The target is a bacterial addiction module antidote protein of the HigA family.

Target sequence: MRIPTHPGLVIKEELQARNMSANQLARELGVPANRISEIIRGRRRVTAETALRLATYYGNSPEFWMRLQMNHDLGRAAAEHGKEIKRGVHKAA

Starting minibinder sequence: NSLFIQLPDKSKLSKKELKKIIESKDDISKKLAFKIIKKAAKAEGYKLKAKDVKKLRAKVQIENGNGALIIRLETKKGKRITLVYDFDLEDQ

Every structure and outcome here is a computed prediction, and no binding has been measured.

Could F4R, in the binder's first strand, cost it some of its grip on the target?

Result: Yes, the predicted grip loosens. Neither the starting design nor this variant is placed reliably on the target, so contacts cannot explain the cost of trading an aromatic ring for a positive charge. The starting design remains the current lead.

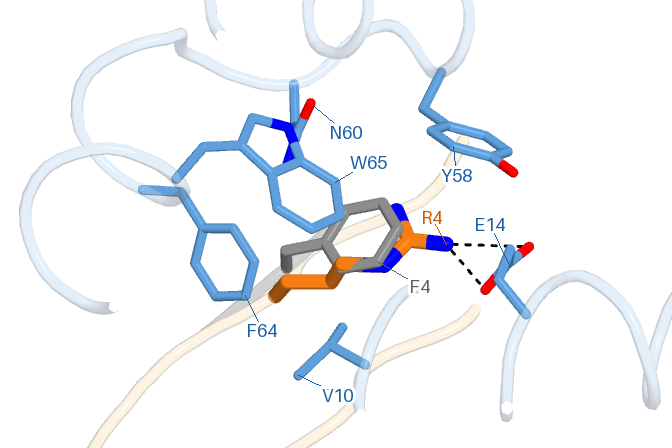
F4R is shown with target V10, E14, Y58, F64 and W65, with the old side chain gray, the new one orange and target residues blue. These views use one predicted model apiece and draw its polar contacts as dashes; the text follows the consensus of the predictions, so the two can differ.

Does the F4M variant bind the target more tightly than the current lead does?

Result: No, it is predicted to bind about as tightly. The model does now settle on a placement, with methionine against target E14, Y58, N60, F64 and W65. A flexible, nonpolar side chain plausibly suits this aromatic patch, but the swap is not kept.

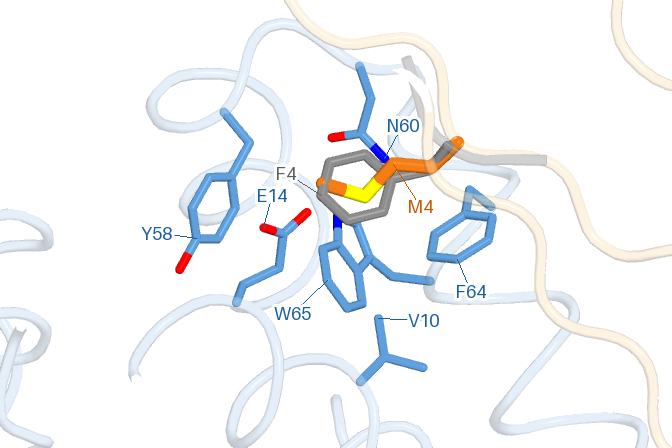
F4M is shown among target V10, E14, Y58, N60, F64 and W65.

What does I5E, at the next position in the binder's first strand, do to affinity?

Result: It lowers predicted affinity. The binding arrangement is uncertain both before and after, so no contact accounts for this. Glutamate favors strands less than isoleucine does and might unsettle the fold. The binder keeps I5.

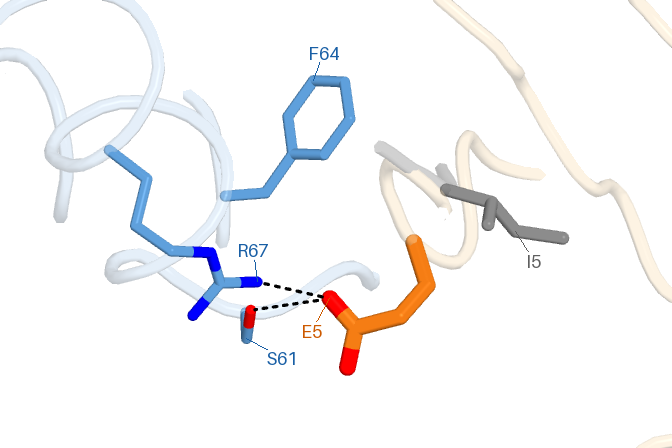
I5E is shown with target S61, F64 and R67.

Is Q61H, in the binder's second strand, an upgrade over the current lead for binding?

Result: Yes, it is a predicted upgrade. The previously uncertain complex takes on a defined arrangement, in which histidine rests against target L9 and hydrogen bonds to target E13. Its ring may suit this spot by offering both a flat face to the leucine and a donor to the carboxylate. Q61H is carried forward.

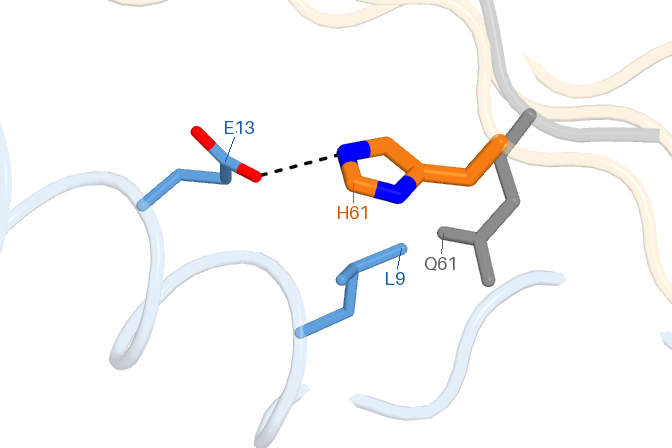
Q61H is shown with target L9 and E13.

Should a variant with N1I at the binder's N terminus and N66I in its third strand bind worse than the current lead?

Result: Yes, it is expected to bind worse. In the current lead, binder N1 only grazes target Y58 and G59, while binder N66 lies against target R2 and I3 and hydrogen bonds to the I3 backbone. The variant loses its reliable placement altogether. An isoleucine side chain cannot make that bond, which is a possible cause, but the swaps are not tested separately. Neither is kept.

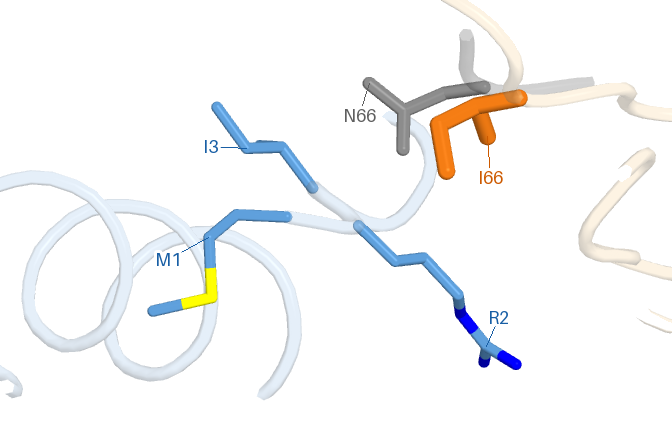
N66I is shown with target M1, R2 and I3.

How do I70L in the third strand and F87L in the fourth affect the binder's recognition of the target?

Result: Predicted recognition looks essentially the same. Leucine at binder position 70 meets target L9, V10 and E13 just as isoleucine does, suggesting that either nonpolar shape fits. Binder position 87 goes from having no consistent partner to brushing target R2, while binder N66 loses its contact with that arginine. The current lead stands.

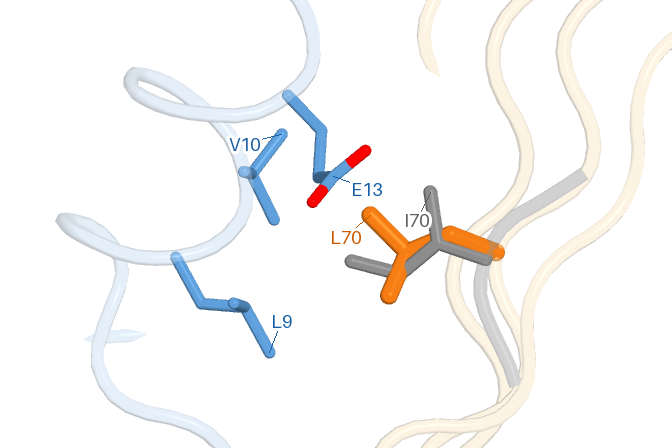
I70L is shown with target L9, V10 and E13.

Could R72T, in the binder's third strand, cost it some of its grip?

Result: No, the predicted grip tightens greatly. The arginine lies against target E13 and A17 and forms a salt bridge with E13, whereas threonine touches only A17. Meanwhile, binder R57 takes over from binder K59 in forming a salt bridge to target E13 and a hydrogen bond to target Q16, and it also reaches A17. The shorter, strand-favoring threonine may relieve crowding among positive side chains and make room for R57. R72T joins Q61H in the current lead.

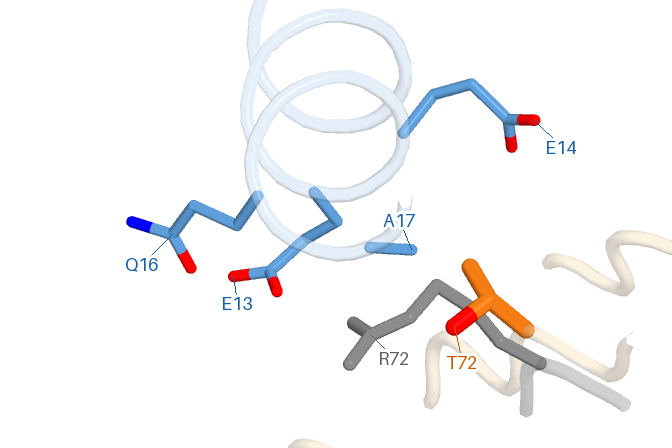
R72T is shown with target E13, E14, Q16 and A17.

Does the binder hold the target more tightly with I70R than the current lead does?

Result: No, far less tightly in the prediction. Arginine gains a salt bridge with target E13 and still meets target L9, but it loses target V10 and brings its charge near target R2. Binder R57 also loses its hold on target E13, Q16 and A17. New contacts from binder S2 and R80 to target E14, and from binder Q6 to target F64, do not compensate. The position appears to need a nonpolar side chain, and I70 stays.

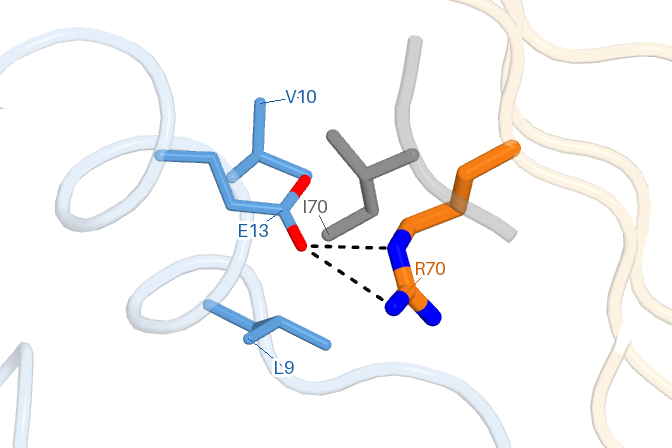
I70R is shown with target L9, V10 and E13.

What does Q6M, in the binder's first strand, do to affinity?

Result: It leaves predicted affinity about unchanged. Glutamine touches target L68, and methionine extends that contact to target F64 and R67, while binder F4 loses touch with target V10. The gain and loss may cancel, or the added contact may count for little. The swap is not adopted.

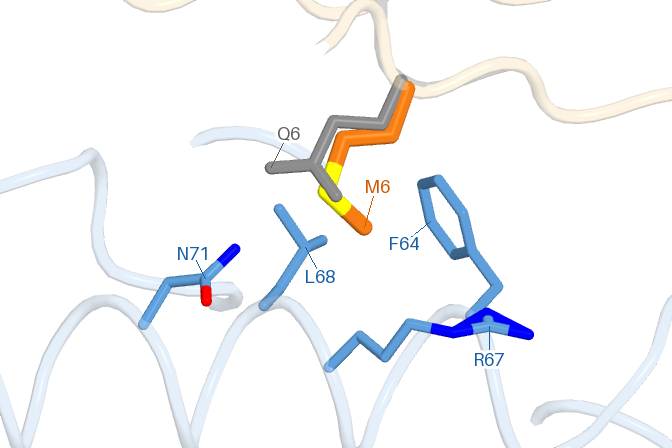
Q6M is shown with target F64, R67, L68 and N71.

Is pairing the binder swaps Q6I and H61D an upgrade over the current lead?

Result: No, it is a predicted downgrade. Isoleucine reaches target F64, R67 and L68, and binder F4 loses target V10, much as with the neutral Q6M. Aspartate at binder position 61 still touches target L9 but loses the hydrogen bond to target E13, whose negative charge it shares. That makes H61D the likelier cause, although no variant isolates it. Both swaps are dropped.

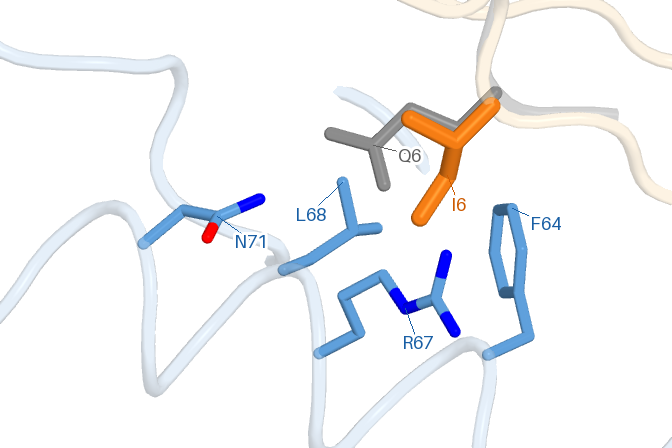
Q6I is shown with target F64, R67, L68 and N71.

Should the binder's I5F variant bind worse than the current lead?

Result: No, it is expected to bind about as well. Either side chain only skims target F64, so the larger ring seems to find little to engage. Binder S2 gains contact with target Y58 and a hydrogen bond to its backbone, without a clear benefit. I5 is retained.

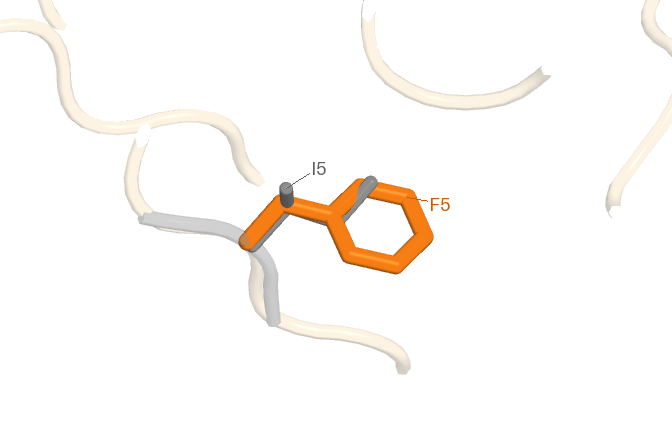
I5F is shown with no target residue near enough to be drawn.

What effect do F4D in the first strand and K55R in the second have on how well the binder recognises the target?

Result: Predicted recognition suffers badly. Binder F4 nestles among target V10, E14, Y58, N60, F64 and W65, and aspartate retains only F64. Binder position 55 gives up just a glancing contact with target A17.

The wider interface shifts too. Binder S2, N66 and T72 lose target R18, I3 and A17 respectively, while binder S2, Q6 and T82 pick up target N60, N71 and F64. A short, charged side chain in a largely nonpolar pocket is the probable cause, though K55R may contribute. Neither swap is kept.

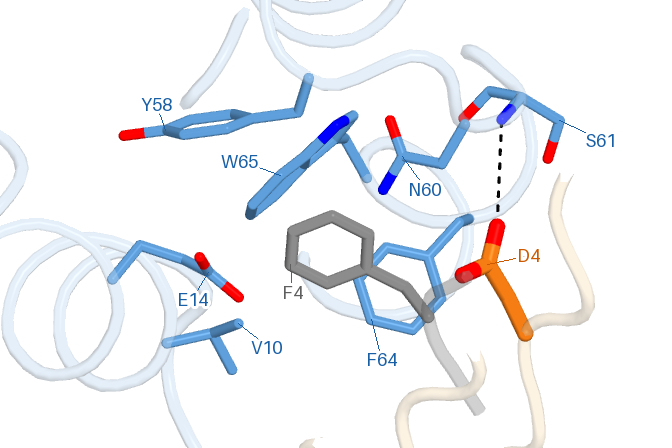
F4D is shown among target V10, E14, Y58, N60, F64 and W65.

Could R57K in the second strand, together with T72S in the third, cost the binder some of its grip?

Result: Yes, the modelled grip loosens. Lysine preserves the salt bridge to target E13 and the hydrogen bond to target Q16, but lacks arginine's close fit against target Q16 and A17. Serine, without threonine's methyl group, only brushes target E13, E14 and A17. Thinner coverage around A17 may explain the loss, which cannot be assigned to either swap alone. R57 and T72 stay.

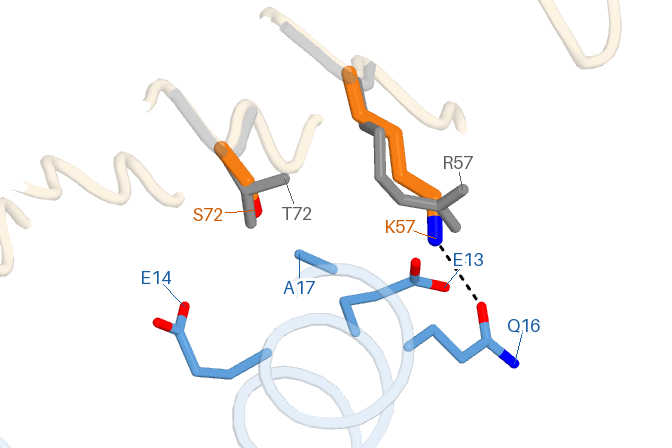
R57K and T72S are shown with target E13, E14, Q16 and A17.

Does the R80K variant, altered in the binder's fourth strand, bind more tightly than the current lead?

Result: No, it is predicted to bind less tightly. Both side chains lie against target R18 and put a positive charge close to it, so the contacts do not explain the difference. The binder keeps R80.

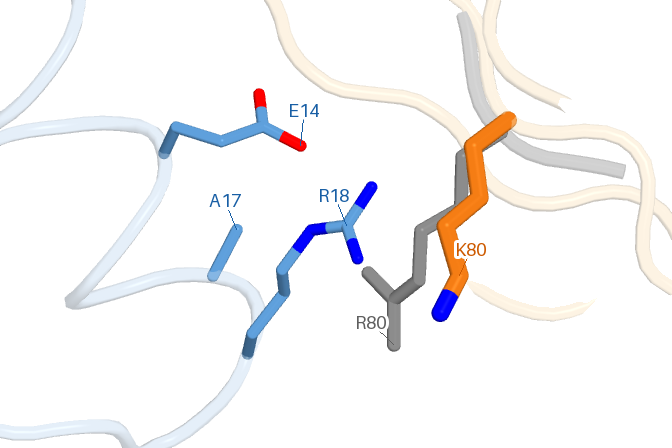
R80K is shown with target E14, A17 and R18.

What does the binder swap N66W do to affinity for the target?

Result: It lowers predicted affinity. Tryptophan keeps contact with target R2 and I3 and adds target P4, while binder D88 gains a salt bridge to R2. However, the hydrogen bond to the target's I3 backbone disappears. As with the variant containing N66I, this suggests that asparagine's polar bond is worth more here than nonpolar bulk. N66 stays.

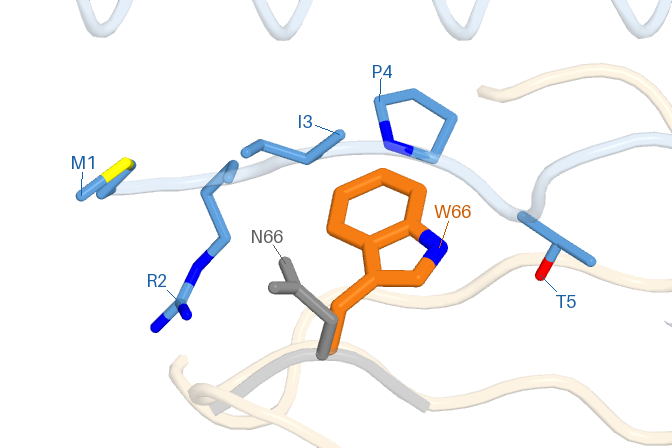
N66W is shown with target M1, R2, I3, P4 and T5.

Is the binder's R57M variant an upgrade over the current lead?

Result: No, it is a sideways move in predicted binding. Methionine gives up the salt bridge to target E13 and the hydrogen bond to target Q16, yet still lies along target Q16 and A17. The earlier lysine does the reverse, in a variant that fares worse. Covering this surface may therefore matter more than charge, though T72S clouds that comparison. R57 is retained.

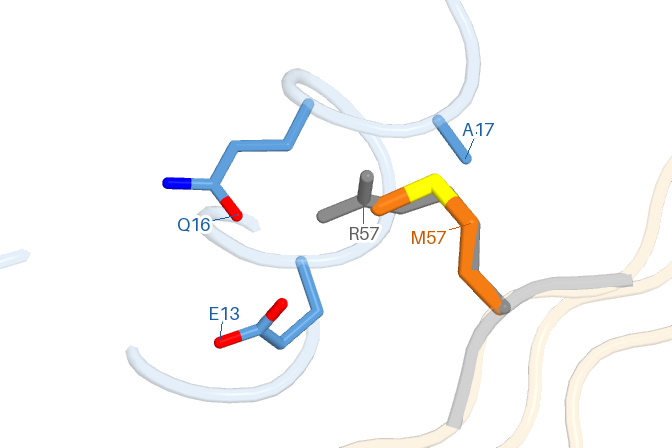
R57M is shown with target E13, Q16 and A17.

Should a variant with Q6N in the binder's first strand and P8N in the following loop bind worse than the current lead?

Result: No, it is expected to bind better. Binder position 6 trades steady contact with target L68 for light touches on target F64, L68 and N71. Binder position 8, previously without a regular partner, now grazes target R2. Such faint contacts do not explain the gain. Replacing proline might let the loop relax, but neither swap can be credited alone. Both enter the current lead.

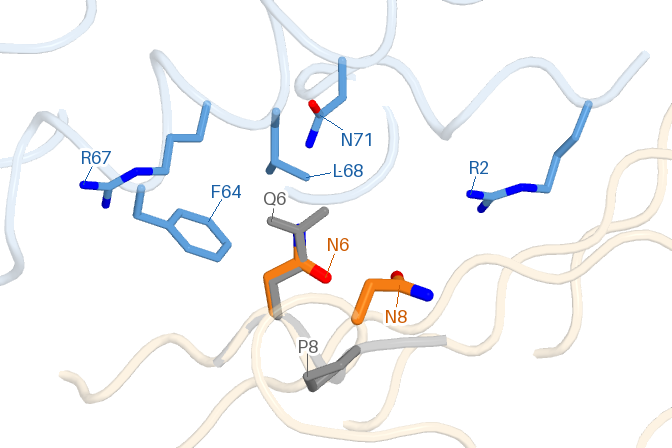
Q6N and P8N are shown with target R2, F64, R67, L68 and N71.

How does F4L affect the binder's recognition of the target?

Result: Predicted recognition suffers. Leucine keeps target E14, N60, F64 and W65 but misses target V10 and Y58, and closer contact between binder N6 and target F64 does not make up for it. Methionine, neutral in the starting design, does reach Y58, so reach may matter as well as nonpolar character. F4 stays.

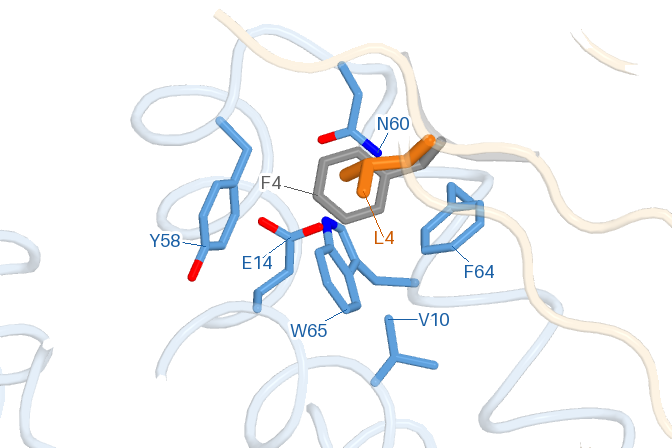
F4L is shown among target V10, E14, Y58, N60, F64 and W65.

The best design overall carries Q6N, P8N, Q61H and R72T. It has a confidently modelled interface and is predicted to bind far better than the starting design.

Final sequence: NSLFINLNDKSKLSKKELKKIIESKDDISKKLAFKIIKKAAKAEGYKLKAKDVKKLRAKVHIENGNGALIITLETKKGKRITLVYDFDLEDQ

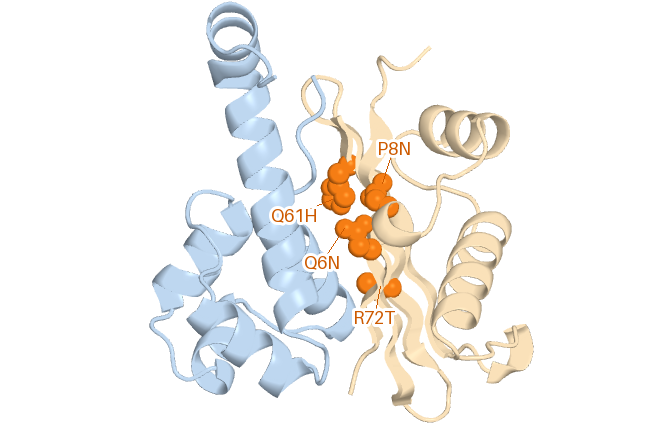
The final complex is shown with the target pale blue, the binder pale orange and the side chains that differ from the start as orange spheres.

The predictions favor a binder whose strands lay nonpolar side chains against the target's helices. Binder position 4 calls for a large one, such as phenylalanine, that spans the pocket around target V10, Y58, F64 and W65. Binder position 70 suits isoleucine or leucine against target L9 and V10, and binder V84 adds cover over target V10 and F64.

Around this core, the favored binder has histidine at 61 to meet target L9 and E13, a compact threonine at 72 against target A17, and a long side chain at 57, arginine or methionine, along target Q16. Asparagine at 66 bonds to the target's I3 backbone. Arginine is preferred to lysine at 80, and asparagines at 6 and 8 help as a pair, in both cases for unclear reasons. Binder S2, T82 and D86 add hydrogen bonds whose value is untested.

The predictions argue against charge at binder positions 4 and 70, leucine at 4, arginine at 72 and nonpolar replacements at 66. Less certainly, they disfavor acidic residues at 5 and 61. An extra salt bridge or a broader contact is no sure gain when it displaces an interaction that already fits.